The target is a phage tail protein from Pseudomonas.

Target sequence: MNFPVYAKVGENFQQVGGDCPSGYILMVGARPEDDRAAEYVAMADGTWAIDPMIAYRAAVEIETAWRSAELLVVADQLLRIEDGDPAALSGNDRQWRDYRIQLRAWAEGADHFPDAAYRPVRPVAA

Starting binder sequence: QKKYYQPEFSRAFAKKSLAKFILKLRQKPELSQKKKIKKARQFYKFLNSSKILGDSILEKQLKKLQ

Computed backbone of the complex, before any changes:
Amino acid sequence: MNFPVYAKVGENFQQVGGDCPSGYILMVGARPEDDRAAEYVAMADGTWAIDPMIAYRAAVEIETAWRSAELLVVADQLLRIEDGDPAALSGNDRQWRDYRIQLRAWAEGADHFPDAAYRPVRPVAA
Amino acid sequence: QKKYYQPEFSRAFAKKSLAKFILKLRQKPELSQKKKIKKARQFYKFLNSSKILGDSILEKQLKKLQ
């Protein structure tokens, strides 16, 4: 037994079963149950599609969080290098400071942001 | 750490989304014209990673920020 699915065009929320609320439409099927479930919105033709604006915001949020975490790694690395800590990752002080400048620039407005393929890259060997 | 993997968008939905994004930028007087254009171009690159939109579509929409 399949329950009817109702949704309002442009929204992620779905009602399974019952009567169709005012302003809702009958959907062809349920919202896809995948790792992108929060990105789908109801379309006027009764189908579900990923909203590019929601997808963009998700990409920006992920890249911003990554950048914040990497800035903490750089701060720790610069202290380890100063201490002569053998656990320090590859790269010298200048290289890690240059990476930090690149990370600070990795934000909305940067070329290719929020495309993860263009993330600043950690120093390699010194 | 987690990377965002961009889905494929329909051309029609991408065009509608670009127009909506531009409209929202017009409603932000705190942003300079230059910043609005930069943000619009960035969103366009995101939408158009699979080359589903023509370049003229972006330029048409950018004129609405003038």

Every structure and binding outcome described here is a computed prediction, with no experimental measurement behind it.

## Mutant 1: P7Y/A14V

The starting binder is the first template, and editing it with P7Y/A14V is predicted to make it bind far more weakly. Binder P7, in the N-terminal loop, rests against target R36 and I50, while A14 in helix 1 only grazes target P52. The mutant cannot be placed reliably on the target. Losing proline's rigidity or adding bulk at either site could be responsible.

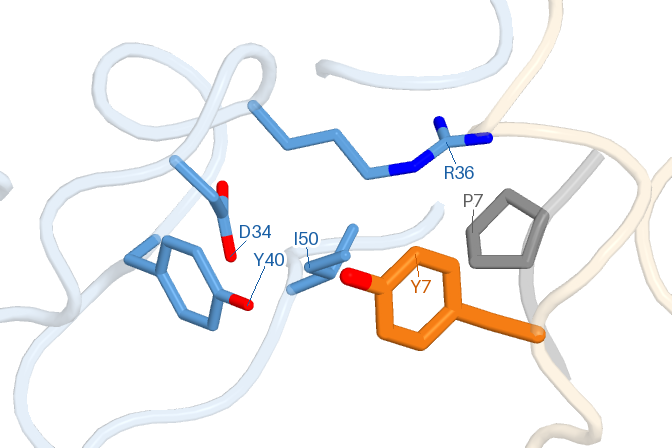
P7Y overlaid on the template's pose near target R36 and I50, with the old side chain gray, the new one orange and target residues blue. Throughout, dashed lines are the polar contacts of just the one model drawn; a bond that most other predictions lack is treated as absent in the text.

## Mutant 2: Y4F/Q42F

Y4F/Q42F is predicted to destabilize the complex severely. Binder Y4 hydrogen-bonds to target R36 and E39, and Q42 in helix 2 bonds to the target backbone at G109, A110 and F113. A phenylalanine side chain cannot form such bonds, so both polar anchors probably suffer, though no dependable model of the mutant complex emerges to show it.

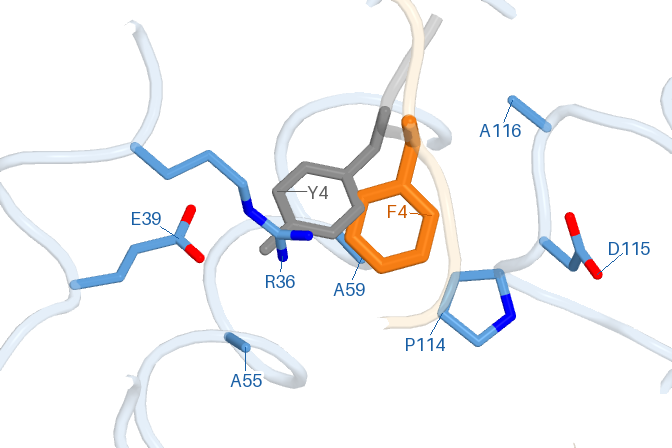
Y4F beside target R36, E39, A55 and A59.

## Mutant 3: Q42R

With Q42R alone, the binder is predicted to bind more weakly. Arginine gains a salt bridge to target E108 and a hydrogen bond to target Y56, but gives up glutamine's bonds to the backbone of the target loop. Those backbone bonds appear to be worth more than the new charge pair.

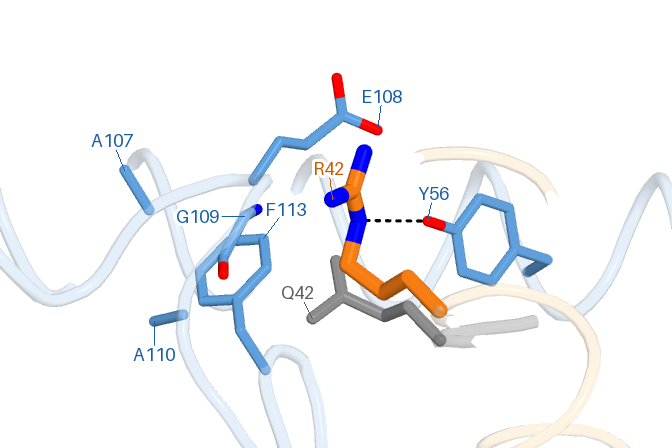
Q42R among target Y56, E108, G109, A110 and F113.

## Mutant 4: F9Y

F9Y is predicted to bind much more weakly than the template. In the binder loop, F9 lies against target P52 and A55. Tyrosine hydrogen-bonds to the backbone of target I50 but leaves A55, and the binder's first two residues lose their hold on target W66, I62 and R119. Accommodating the hydroxyl may pull the loop out of position.

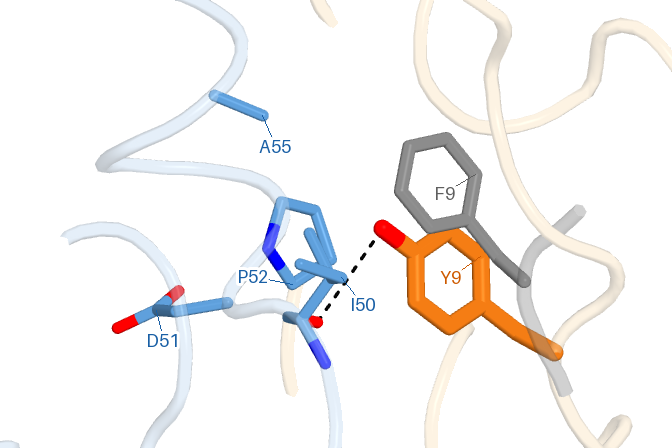
F9Y next to target I50, D51, P52 and A55.

## Mutant 5: A14W/K39F

The pair A14W/K39F is predicted to destabilize the complex greatly, leaving its geometry uncertain. Tryptophan may be too large where binder A14 just brushes target P52, and replacing binder K39 in helix 2 removes a salt bridge to target E108. The two effects cannot be separated here.

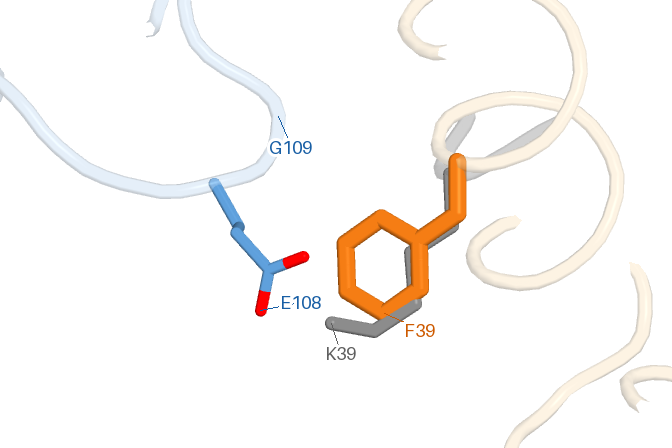
K39F near target E108 and G109.

## Mutant 6: F43E

Carrying F43E, the binder is predicted to bind far more weakly. Its F43, in helix 2, sits against target P52, M53 and Y56. No credible bound arrangement is found with glutamate, probably because it removes the ring and brings a charge onto a largely nonpolar surface.

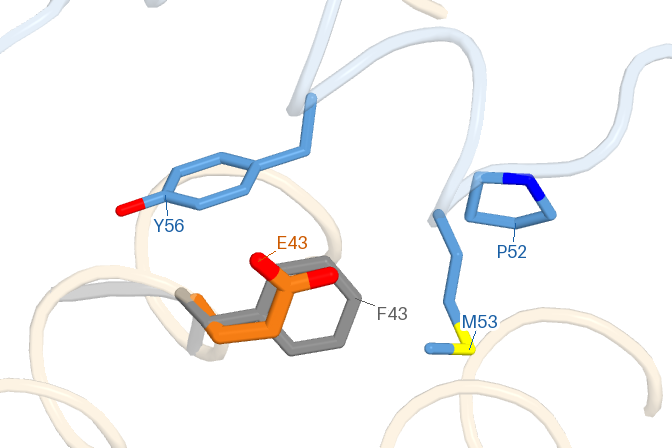
F43E superposed on the template's pose, facing target P52, M53 and Y56.

## Mutant 7: K2L/K3E

K2L/K3E is predicted to destabilize the complex. Binder residue 2 keeps its backbone hydrogen bond to target R119, but leucine lacks the contact that lysine makes with target I62. Binder residue 3 still meets target A116. Either the lost contact or the reduced positive charge could matter.

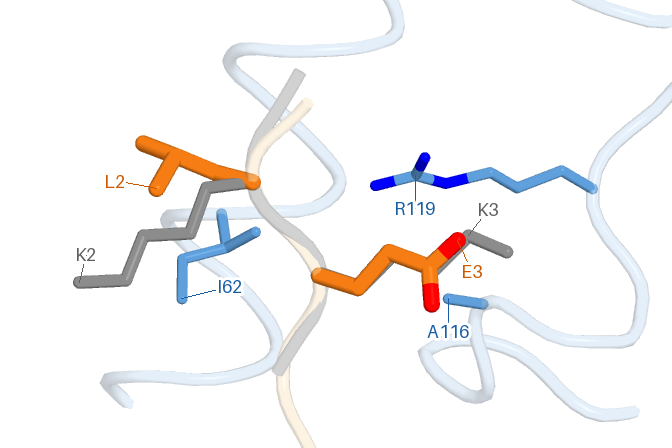
K2L and K3E alongside target I62, A116 and R119.

## Mutant 8: F21N/F46I

The F21N/F46I mutant is predicted to bind much more weakly. Binder F21 in helix 1 and F46 in helix 2 both touch target Y56, and F46 also covers target A55 and A59. The mutant has no trustworthy placement, but losing both rings plausibly strips nonpolar cover from this target helix.

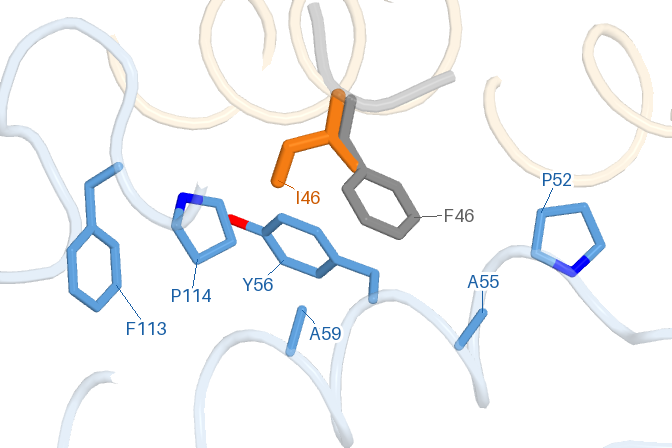
F46I overlaid on the template's pose near target A55, Y56 and A59.

## Mutant 9: F9I/F46Y

Combined, F9I/F46Y is predicted to destabilize the complex sharply. Binder I9 only skims target I50 and P52, where the ring lay against P52 and A55. Binder Y46 keeps target A55 and Y56 but loses A59. The binder's N-terminal tip also lets go, and a new contact between binder F21 and target M53 evidently cannot compensate.

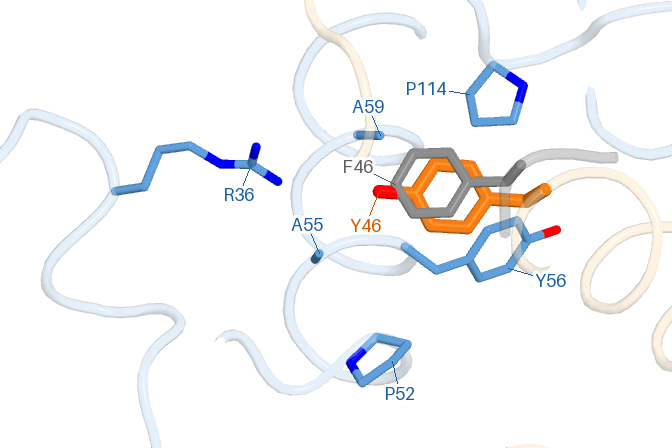
F46Y against target A55, Y56 and A59.

## Mutant 10: L47F

L47F is predicted to bind more weakly. Both side chains touch target P52 from binder helix 2. The mutant even adds hydrogen bonds from binder S17 to target D51 and the M53 backbone, and brings binder F21 against M53. These contacts do not explain the loss.

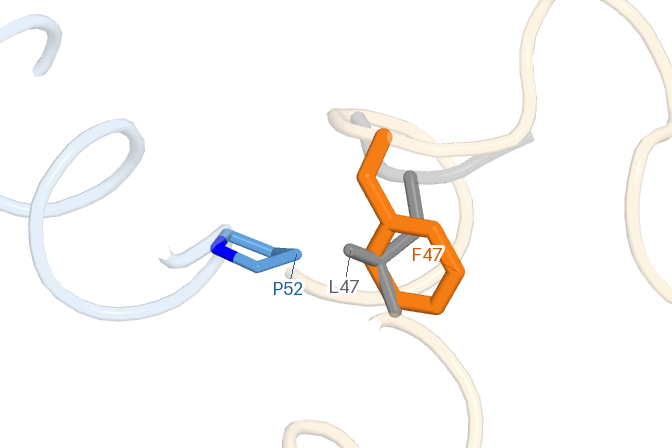
L47F beside target P52.

## Mutant 11: Q6P

Q6P is predicted to bind more tightly, and this mutant becomes the template. Glutamine and proline alike make only glancing contact with target R36, so the interface offers no direct explanation. Proline restricts the backbone, and next to binder P7 it may help hold the loop in its bound shape.

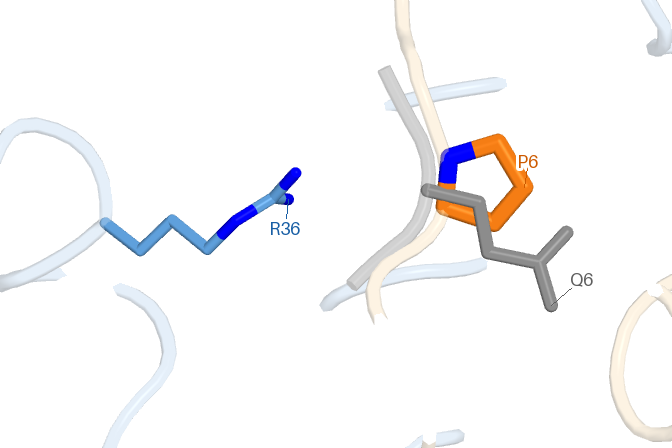
Q6P near target R36.

## Mutant 12: K39L/K45R

K39L/K45R is predicted to stabilize the complex, and both edits join Q6P in the template. Binder L39 lies against target E108 in place of lysine's salt bridge. Binder R45 retains the salt bridge to target D111 and also reaches H112, a contact that suits arginine's broad, flat end. Either edit, or both, could supply the gain.

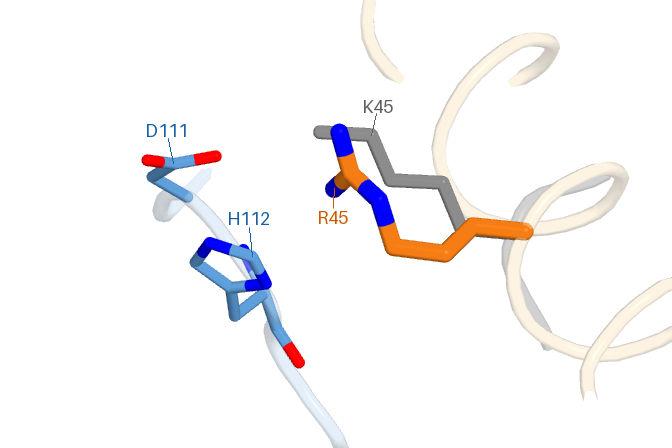
K45R with target D111 and H112.

## Mutant 13: F9Y

On the updated template, F9Y is again predicted to bind far more weakly. Binder F9 now touches target I50, P52 and A55, of which tyrosine keeps only P52. Binder K3, P7 and F13 also lose contact with target A116, R36 and V41, respectively, although binder K20 gains target M53. In both backgrounds, one hydroxyl seems to disturb a wide area.

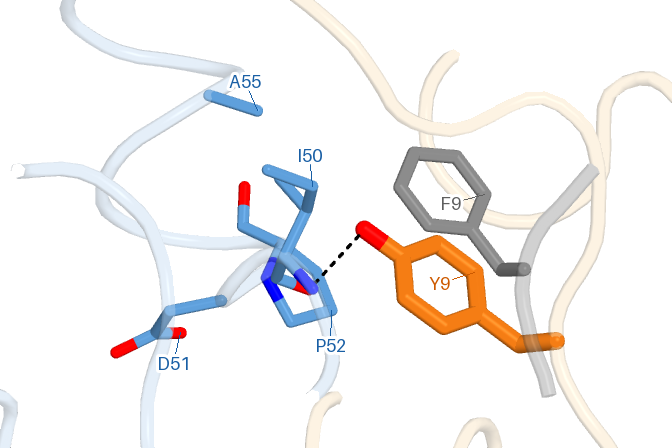
F9Y in the updated template, near target I50, P52 and A55.

## Mutant 14: F13K/F46V

F13K/F46V is predicted to destabilize the complex heavily. Binder F13 in helix 1 spreads across target V41, M43 and A49 through P52. Lysine brings charge to this mostly nonpolar patch, while valine at binder position 46 is probably too short to span target A55, Y56 and A59. How the mutant would sit remains unresolved.

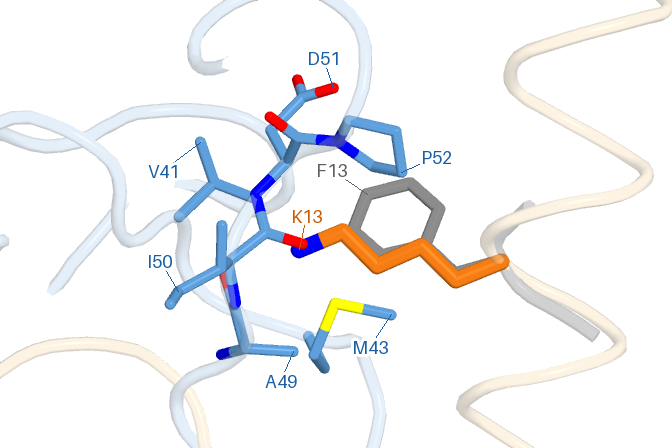
F13K superposed on the template's pose among target V41, M43, A49, I50 and P52.

## Mutant 15: F13Q

With F13Q, the binder is predicted to bind more weakly. Glutamine hydrogen-bonds to the backbone of target I50 and still touches P52, but abandons the rest of the ring's patch. Binder F9 also slips off target I50. A hydrogen bond seems a poor trade for that broad nonpolar contact.

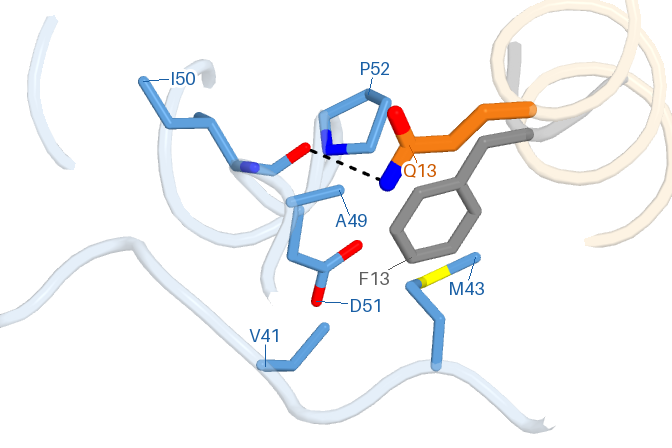
F13Q facing target V41, M43, I50 and P52.

## Mutant 16: Q42D

Q42D is predicted to leave binding essentially unchanged, and is not carried forward. In this template, binder Q42 bonds to the backbone of target G109 and A110. Aspartate instead bonds to the backbone of target H112 and touches D111 through F113, while binder L39 picks up target G109. Repulsion from the nearby target D111 may offset these gains.

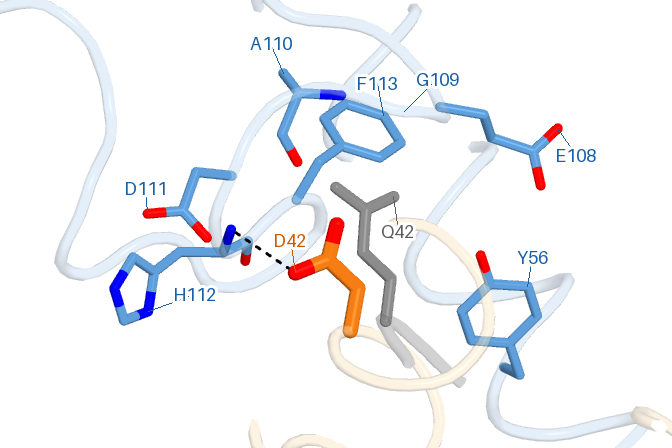
Q42D beside the target loop from E108 to F113.

## Mutant 17: P7W/Q42I

The P7W/Q42I binder is predicted to bind much more weakly, with no well-defined position on the target. Tryptophan replaces the compact proline beside target R36 and I50, and isoleucine's side chain cannot hydrogen-bond to target G109 and A110. Each edit echoes an earlier unfavorable pair, but neither is tested alone.

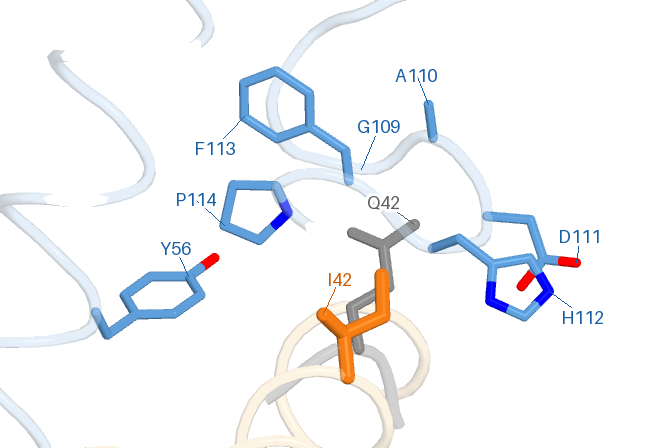
Q42I near target Y56, G109, A110 and F113.

## Mutant 18: F13D/F46Y

F13D/F46Y is predicted to destabilize the complex markedly. Binder D13 scarcely reaches the target patch that phenylalanine covers. Binder Y46 bonds to the backbone of target A55 and trades target A59 for P114. The binder loop gains contacts with target D35, D115 and A117 while losing others with I50, A55 and I62, which suggests a shift away from the nonpolar surface.

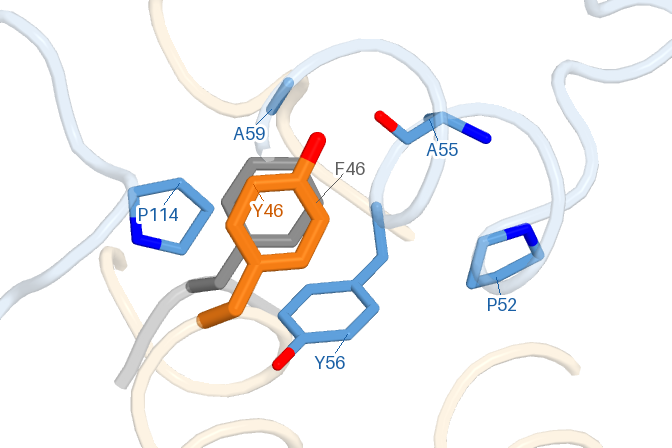
F46Y among target A55, Y56, A59 and P114.

## The resulting design

The best design is mutant 12, which carries Q6P/K39L/K45R and is predicted to bind far more tightly than the starting binder, with a confidently modelled interface.

Final binder sequence: QKKYYPPEFSRAFAKKSLAKFILKLRQKPELSQKKKIKLARQFYRFLNSSKILGDSILEKQLKKLQ

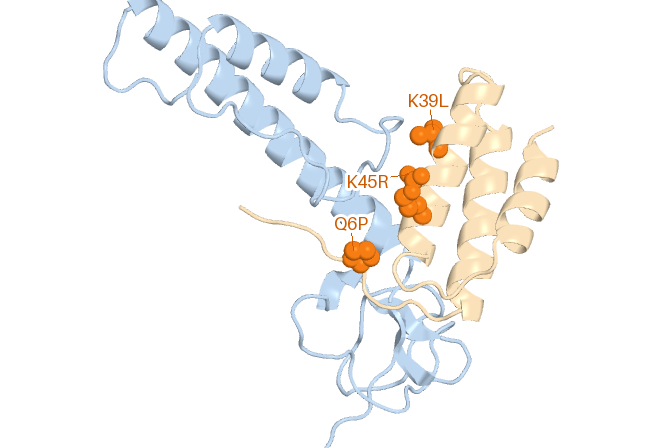
The whole final complex, with the target pale blue, the binder pale orange and the Q6P, K39L and K45R side chains as orange spheres.

## What this target wants from a binder

The predictions favor a nonpolar center built from binder phenylalanines: F13 over target V41, M43 and A49 through P52, F9 on target I50, P52 and A55, and F21, F43 and F46 around target Y56. Single edits support keeping F9, F13 and F43, whereas the evidence for F21 and F46 comes only from pairs. At binder position 47, leucine is preferred to phenylalanine.

Around that center, the favored binder loop keeps Y4 bonded to target R36 and E39, lysines at 2 and 3, and prolines at 6 and 7, though only P6 is tested alone. Binder position 42 suits a polar side chain that bonds to the target loop's backbone, either glutamine or aspartate. Binder L39 and R45 are favored together, facing target E108, D111 and H112.

The predictions argue against charged or polar replacements in the center, even a single hydroxyl at binder position 9, and against arginine at 42. Large rings at binder positions 7 or 14 and nonpolar residues at 42 are suspect, although seen only in pairs. A new hydrogen bond or salt bridge is no assurance of tighter predicted binding, especially when it costs existing contacts.